Antibody swaps against a Nitratidesulfovibrio phage tail assembly protein

A helical methionine marked the site on this target, a phage tail assembly protein from Nitratidesulfovibrio. In the starting antibody Fv, side chains from both the heavy and light chains gathered around it. Nothing here was measured: every structure and binding effect was a computational prediction.

Target sequence: MEPKILKLKHPVGSGETAITELEFKGPLKGKHMKGVPAYGSLICMEHILMVGGRLCNQPPSVMNELQAEDMQAAIAITSGFLEGGPTIGQPPSE

Starting Fv: VH: EVQLVQSGAEVKKPGESLKISCKGSGYTFTDYNMSWVRQMPGKGLEWMGFIYAGDSDTNYAPSFQGQVTISADKSISTAYLQWSSLKASDTAMYYCARHSRYVDLNHLKSWGQGTLVTVSS VL: DIQMTQSPSSLSASVGDRVTITCRASQSIVLFTAWYQQKPGKAPKLLIYAAKILRSGVPSRFSGSGSGTDFTLTISSLQPEDFATYYCQQYFSLPYTFGQGTKVEIK

Modelled complex:
Amino acid sequence: MEPKILKLKHPVGSGETAITELEFKGPLKGKHMKGVPAYGSLICMEHILMVGGRLCNQPPSVMNELQAEDMQAAIAITSGFLEGGPTIGQPPSE
Amino acid sequence: EVQLVQSGAEVKKPGESLKISCKGSGYTFTDYNMSWVRQMPGKGLEWMGFIYAGDSDTNYAPSFQGQVTISADKSISTAYLQWSSLKASDTAMYYCARHSRYVDLNHLKSWGQGTLVTVSS
Amino acid sequence: DIQMTQSPSSLSASVGDRVTITCRASQSIVLFTAWYQQKPGKAPKLLIYAAKILRSGVPSRFSGSGSGTDFTLTISSLQPEDFATYYCQQYFSLPYTFGQGTKVEIK
Repeated sequence: MEPKILKLKHPVGSGETAITELEFKGPLKGKHMKGVPAYGSLICMEHILMVGGRLCNQPPSVMNELQAEDMQAAIAITSGFLEGGPTIGQPPSE
Repeated sequence: EVQLVQSGAEVKKPGESLKISCKGSGYTFTDYNMSWVRQMPGKGLEWMGFIYAGDSDTNYAPSFQGQVTISADKSISTAYLQWSSLKASDTAMYYCARHSRYVDLNHLKSWGQGTLVTVSS
Repeated sequence: DIQMTQSPSSLSASVGDRVTITCRASQSIVLFTAWYQQKPGKAPKLLIYAAKILRSGVPSRFSGSGSGTDFTLTISSLQPEDFATYYCQQYFSLPYTFGQGTKVEIK
């Protein structure tokens, strides 16, 4: 329901046009899943990153430039929106 | 701690069936993907496929599709790799490997000790 | 399928040497590269994931770099326990694929 804001540790680009944060807006809709296999184990990082970029309205040219820490955070946020499918690689809470 | 314990070495003849196992402990089995990886004698690593233990959904590398069956029994936290009719070319070491979490980007983190399968006439 | 090509296929080096192994993907895998060490008769051991993140407990002499298609594993000062075979692996797109391996031998 509420957007998730990720402030990037490593902004993408430079100067006034640098991307310094990503805003992931749900709910997950069909437009976000275009070209992604339906149901089951959505376990491929390519597809999760694709969905993440669509949720935050950023092209692959931005998402592919995220550094490891920001990538981990973006993937974690994106996987939270995929709760309607099976939970993959997410450990239970303590 | 996370442990993957595989079944013991197998010596088989061509045409026989075989099911080898990988028992996971120290984590919630149904929350993770489990991959199988083949290593033929003197050769490198080959990813065969994986299973999501929570719903038993599978994905196979194209060269292994239809050649093996990956399955799981969540009641005993065990994944399986199975052949209906072994060939001599199936002689290899087979590893199970548990994926990490999404926050760790879903890489192959924990590995079983391997099961040597020897198929000879 | 995304092919991973390692170079060199083998090398000989002395203790204390800087060793560099490269891996090239046939198309962009962003940063989703892992590196494994395998000693004879043992399961592979994860060293690095996401191109540069060291697994907990891996010595700091190991480092990884690269993005897109070109990736590098470096051992800054080779130790006797480091002779092994090293594999890169992409886990961006299915099917997952490994490089052919690099055998590191001590002179």

Residues are numbered sequentially along each chain, not by an antibody convention. The methionine was target M45. The site also included a loop just before it (Y39 to C44), a largely helical stretch (N64 to S79) and the target's C-terminal tail. Each mutant was made from the best design so far, the incumbent, and compared with it.

1. Light-chain F92R+S93K changed two CDR-L3 residues. F92 had packed on target M45 and E46, with a backbone-to-backbone hydrogen bond to E46, and S93 had also hydrogen-bonded to E46. The mutant was predicted to bind far worse and had no reliable pose. Positive charges beside a glutamate look attractive, but they probably could not replace the ring's packing.

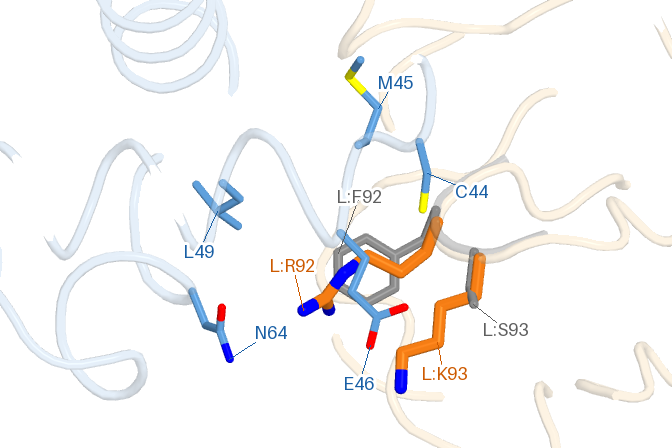
Light-chain F92R+S93K overlaid on the incumbent's pose near target M45 and E46, with old side chains gray, new ones orange and target residues blue. Dashes in these pictures mark polar contacts in a single prediction; the text follows the consensus of the predictions, so the two can differ.

2. Heavy-chain L105Y came with light-chain L31D. The CDR-H3 leucine had rested on target M71, Q72 and I75, the CDR-L1 leucine on Q67, A68 and M71. The pair underperformed badly in silico, leaving the docking uncertain. Extra bulk or a buried charge could each have spoiled this largely nonpolar patch.

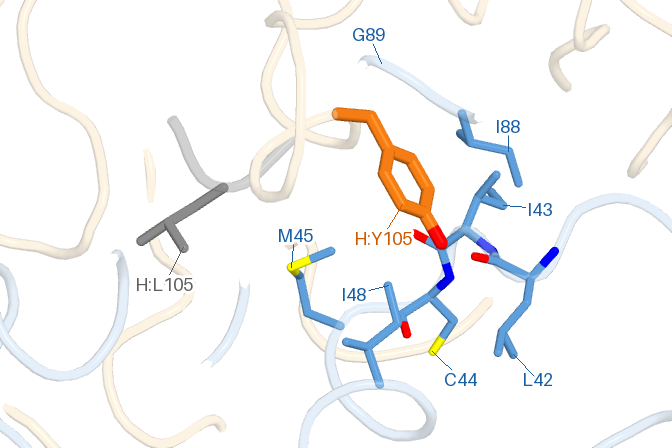
Heavy-chain L105Y overlaid on the incumbent's pose, with target L42, I43, M45 and I48.

3. Heavy-chain L105P+N106D replaced that same CDR-H3 leucine and its neighbor, which had packed on target M45. This mutant was predicted to bind worse. The pose shifted: P105 only grazed Q72, D106 had no stable partner, and heavy-chain Y102 left M45 for target L82 and E83. Proline may have distorted the loop, and aspartate is a poor partner for methionine.

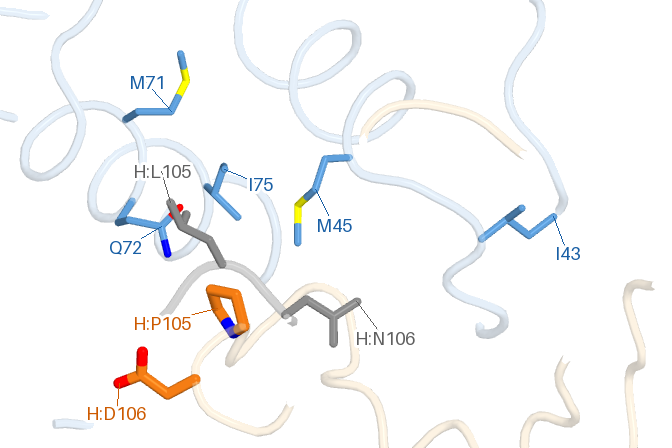
Heavy-chain L105P+N106D beside target M45, M71, Q72 and I75.

4. Heavy-chain R101D+Y102D altered CDR-H3, where R101 had brushed target G89, Q90 and P91, and Y102 had packed on M45, I48 and I88. Predicted binding was much worse, with no dependable pose. Trading a ring for a carboxylate among hydrophobic residues was a likely cause, although the charge reversal next door may have contributed.

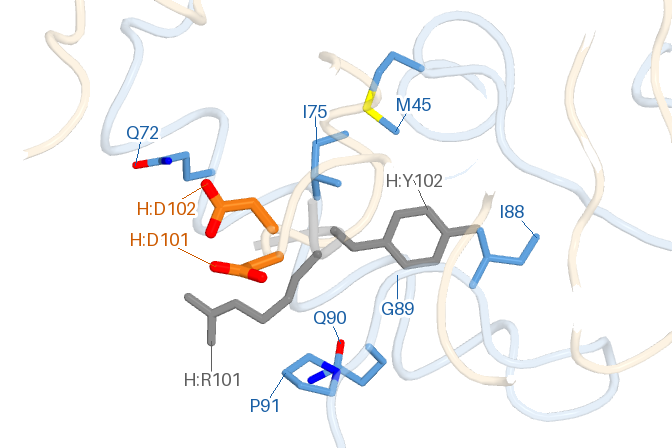
Heavy-chain R101D+Y102D overlaid on the incumbent's pose near target M45, I88 and Q90.

5. Light-chain V30L lengthened a CDR-L1 side chain that had packed on target N64. The mutant underperformed by a wide margin in silico and could not be placed with confidence. One contact hardly explained so large a loss; perhaps the space or the loop's shape required the shorter, beta-branched valine.

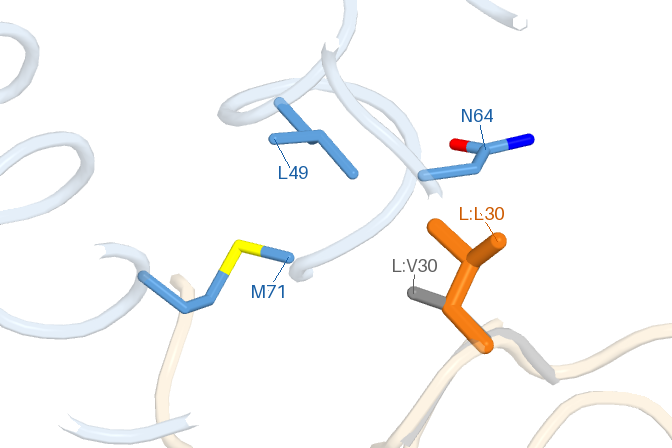
Light-chain V30L overlaid on the incumbent's pose near target L49, N64 and M71.

6. Heavy-chain F50Y added a hydroxyl to a CDR-H2 ring that had only skimmed target S41. It was predicted to bind far worse, and no convincing complex emerged. The position may have been too confined for the extra atom, or unable to satisfy a polar group.

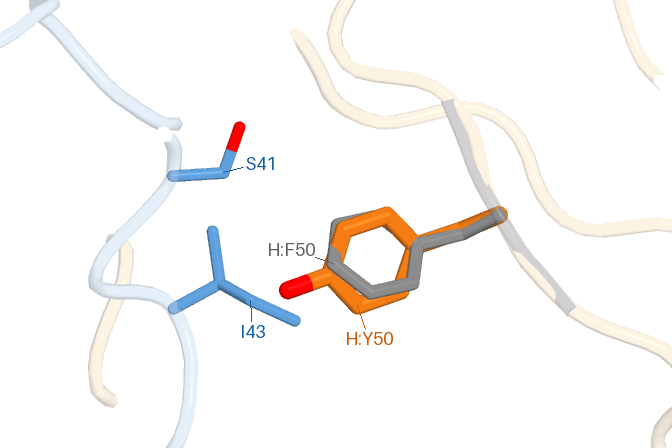
Heavy-chain F50Y overlaid on the incumbent's pose near target S41 and I43.

7. Heavy-chain F50L+R101K changed two residues with marginal contacts, F50 to target S41 and R101 to G89, Q90 and P91. The mutant outperformed the incumbent in silico and replaced it. L50 packed on target L42, while K101 lightly touched E94. Heavy-chain D57 gained a hydrogen bond to the L42 backbone, though Y102 lost its packing on I88. A smaller nonpolar residue at 50 may have let the target loop settle closer, but neither swap was tested alone.

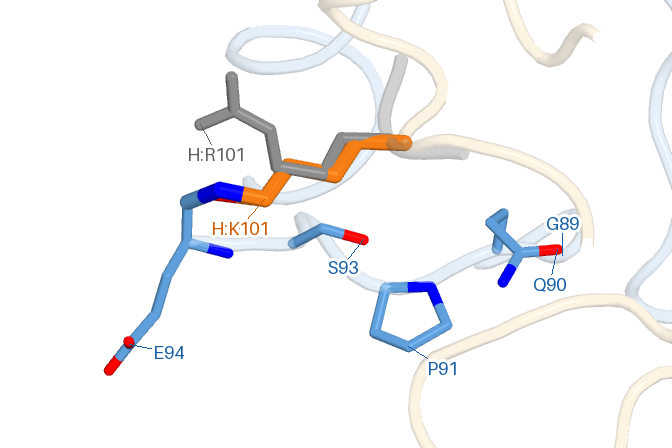
Heavy-chain R101K beside target Q90, P91, S93 and E94.

8. Heavy-chain N33Y+L105P was built on the new incumbent. N33, in CDR-H1, had grazed target L42, and L105 had packed on M45, Q72 and I75. The pair was predicted to bind much worse and lacked a trustworthy pose. Proline may again have disturbed CDR-H3, or tyrosine may have crowded L42.

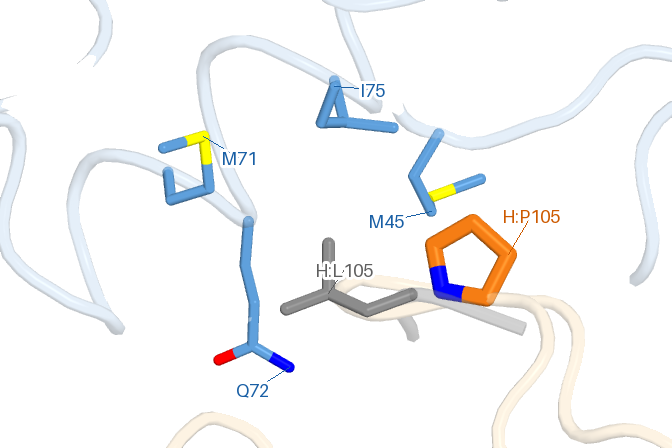
Heavy-chain L105P overlaid on the incumbent's pose near target M45, Q72 and I75.

9. Heavy-chain D57S changed a CDR-H2 aspartate that had packed on target G40 and L42 and hydrogen-bonded to the backbone of S41 and L42. Predicted to bind better, this mutant became the incumbent, carrying F50L+R101K with it. Serine kept the bond to the S41 backbone and the packing on L42, while heavy-chain D31 and K101 gained contact with target P91. A neutral residue probably cost less to bury against this loop than a carboxylate, even with a hydrogen bond given up.

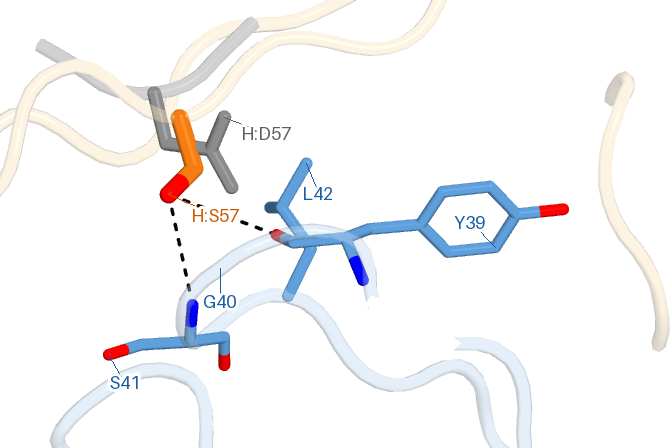
Heavy-chain D57S beside target Y39, G40, S41 and L42.

10. Light-chain F92N replaced the ring lying on target M45 and E46 with a small amide. The mutant fell far short of the incumbent in silico. N92 formed backbone hydrogen bonds with both residues and a further bond to E46, but the packing was gone. Heavy-chain Y102 also lost its hold on target I43 and M45. Added hydrogen bonds apparently could not make up for lost nonpolar contact.

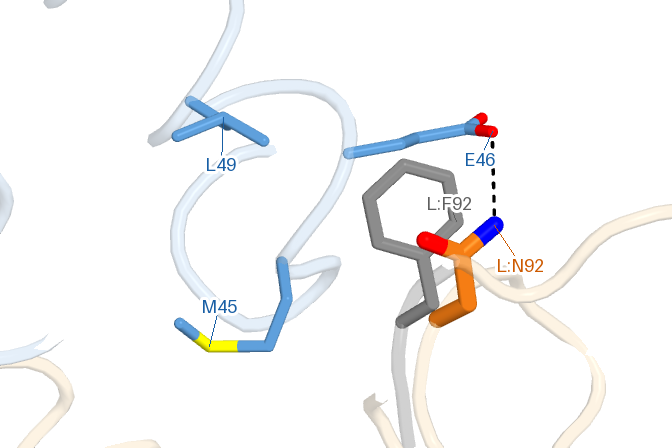
Light-chain F92N beside target M45, E46 and L49.

11. Light-chain F32L+L94P changed a CDR-L1 ring that had packed on target M45 and M71, and a CDR-L3 leucine that had rested on C44. Binding was predicted to be far worse, with the pose unresolved. Leucine may have been too small to span both methionines, or proline may have reshaped CDR-L3.

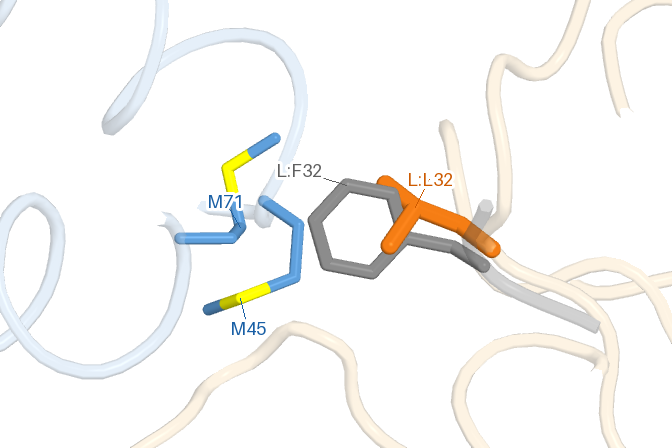
Light-chain F32L overlaid on the incumbent's pose near target M45 and M71.

12. Heavy-chain Y52N was paired with light-chain Y96S. Y52 had packed on target S41 and L42, whereas Y96 had made only glancing contact with C44. The mutant underperformed heavily in silico and gave no credible pose. Removing both rings probably stripped support from the target loop, though their separate roles remained unknown.

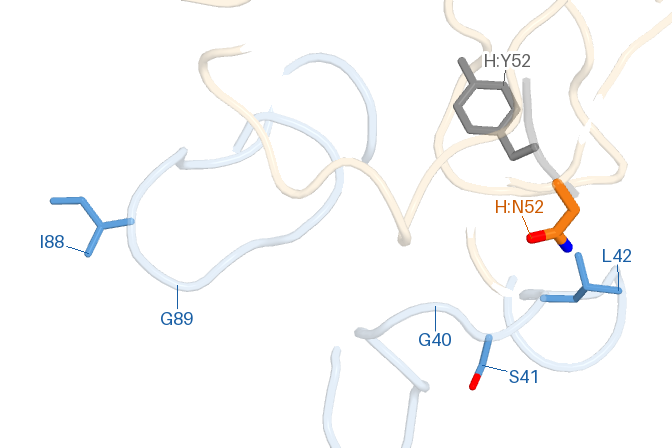
Heavy-chain Y52N with target G40, S41, L42 and I88.

13. Heavy-chain S57V replaced the serine that had bonded to the target S41 backbone and packed on L42. It was predicted to bind about as well, and the incumbent stayed. Valine packed on Y39 and S41 and bonded to S41 through its own backbone, while heavy-chain contacts with P91 and the N106 contact with M45 lapsed. A small, uncharged side chain seemed to suffice here, with or without a hydroxyl.

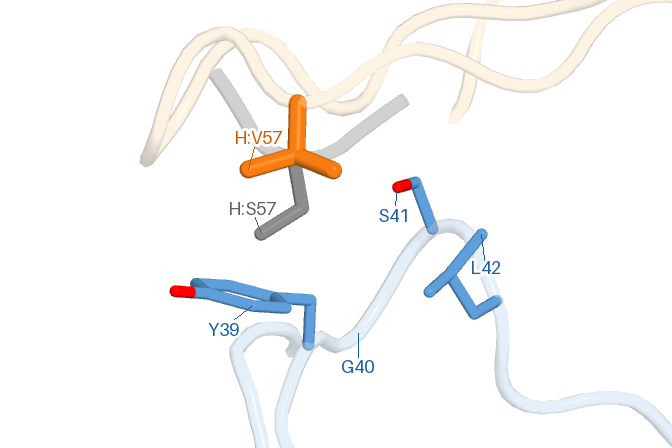
Heavy-chain S57V beside target Y39, S41 and L42.

14. Light-chain F92W enlarged the ring on target M45 and E46. The mutant ran about level with the incumbent in silico and was not carried forward. Tryptophan preserved that packing and the backbone bond to E46, and also reached L49, while light-chain S93 lost its packing on E46. A large hydrophobic ring apparently met the need, and more area brought no net gain.

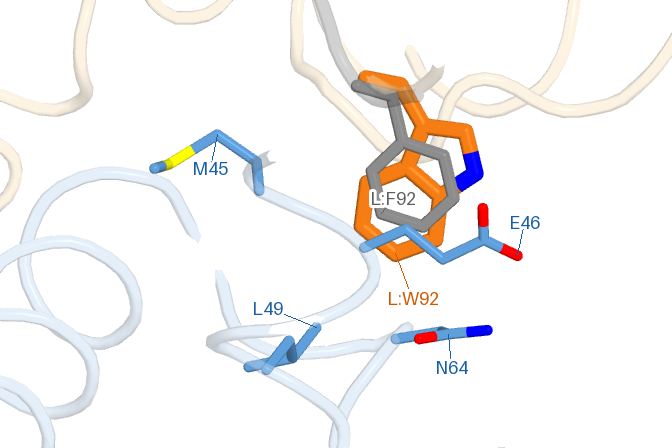
Light-chain F92W beside target M45, E46, L49 and N64.

15. Light-chain F92H put an imidazole in place of the same phenyl ring on target M45 and E46. This swap was predicted to bind far worse, and its placement was unreliable. Aromatic character alone seemed insufficient: histidine is smaller and more polar than phenylalanine or tryptophan.

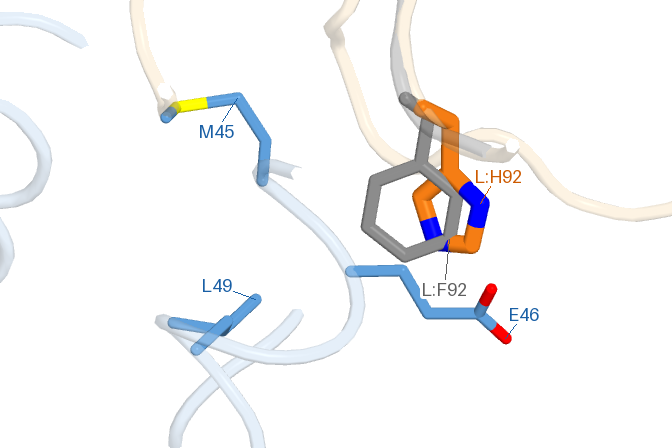
Light-chain F92H overlaid on the incumbent's pose near target M45, E46 and L49.

16. Heavy-chain D55Y replaced a CDR-H2 aspartate that had hydrogen-bonded to both the side chain and backbone of target S41. Predicted binding was about unchanged, so D55 stayed. Tyrosine packed on target T87 instead. Heavy-chain Y52 moved from S41 to Q90, and D104 gained a hydrogen bond to Q72. The new contacts may have roughly offset those lost.

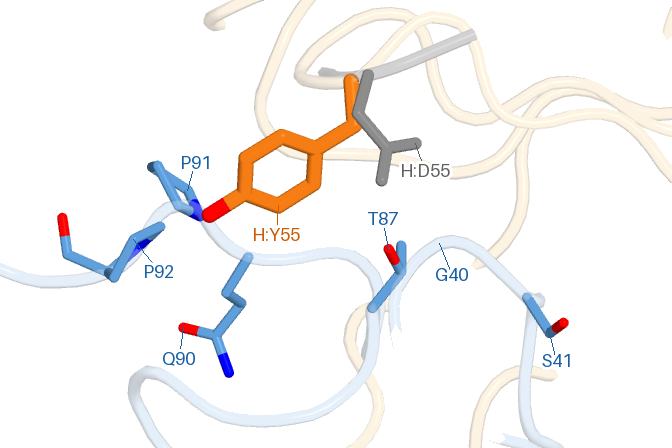
Heavy-chain D55Y with target S41, T87, Q90 and P91.

17. Heavy-chain N33G removed a side chain that had just reached target L42. The mutant underperformed in silico, and glycine made no consistent contact with the target. So light a touch did not readily explain the loss; glycine may have loosened CDR-H1 or left a gap.

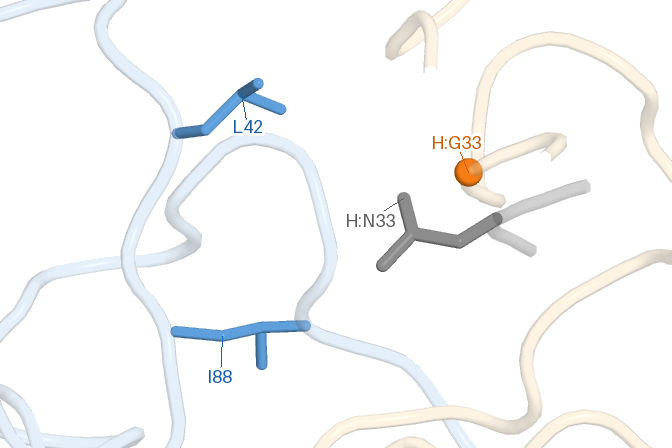
Heavy-chain N33G near target L42 and I88.

18. Light-chain L31E+Y91F changed the leucine on target Q67, A68 and M71, and a CDR-L3 tyrosine that had brushed M45. The pair was predicted to bind worse. E31 only skimmed the leucine's former partners and L66, while F91 still brushed M45. Heavy-chain L105 lost its packing on I75, as did N106 on M45. The acid at 31 was the likelier cause, consistent with mutant 2, although neither mutant isolated it.

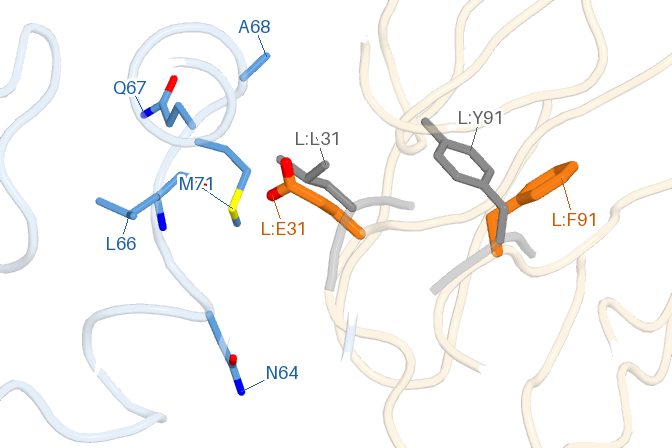
Light-chain L31E+Y91F with target Q67, A68 and M71.

The best design overall was mutant 9, heavy-chain F50L+D57S+R101K with the light chain unchanged. It was predicted to bind far better than the starting Fv, and its modelled interface was confident.

Final Fv: VH: EVQLVQSGAEVKKPGESLKISCKGSGYTFTDYNMSWVRQMPGKGLEWMGLIYAGDSSTNYAPSFQGQVTISADKSISTAYLQWSSLKASDTAMYYCARHSKYVDLNHLKSWGQGTLVTVSS VL: DIQMTQSPSSLSASVGDRVTITCRASQSIVLFTAWYQQKPGKAPKLLIYAAKILRSGVPSRFSGSGSGTDFTLTISSLQPEDFATYYCQQYFSLPYTFGQGTKVEIK

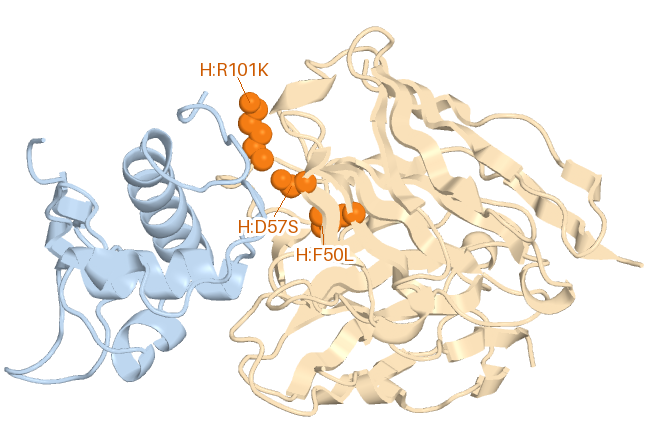
The final complex, with the target pale blue, the binder pale orange and side chains that differ from the start as orange spheres.

The predictions favored a mostly nonpolar enclosure of target M45, formed by light-chain F32 and F92 with heavy-chain Y102 and N106. The evidence was clearest at light-chain 92, which needed a large hydrophobic ring, phenylalanine or tryptophan. Light-chain S93 hydrogen-bonded to E46 next door, and L94 covered C44. Along the stretch from N64 to A76, the favored design kept aliphatic side chains: light-chain V30, L31 and I53, and heavy-chain V103 and L105.

At target S41 and L42, the predictions favored keeping heavy-chain Y52 and N33, with a small neutral residue at 57; aspartate and tyrosine served about equally at 55. Leucine at heavy-chain 50 helped in combination with lysine at 101, which lay against the target's tail.

The predictions argued against polar replacements for light-chain F92, and against even slight enlargement of light-chain V30 or the original heavy-chain F50. Less certainly, because the swaps came in pairs, they also disfavored acids on the nonpolar patches, prolines in the CDR3 loops and the loss of contacting rings.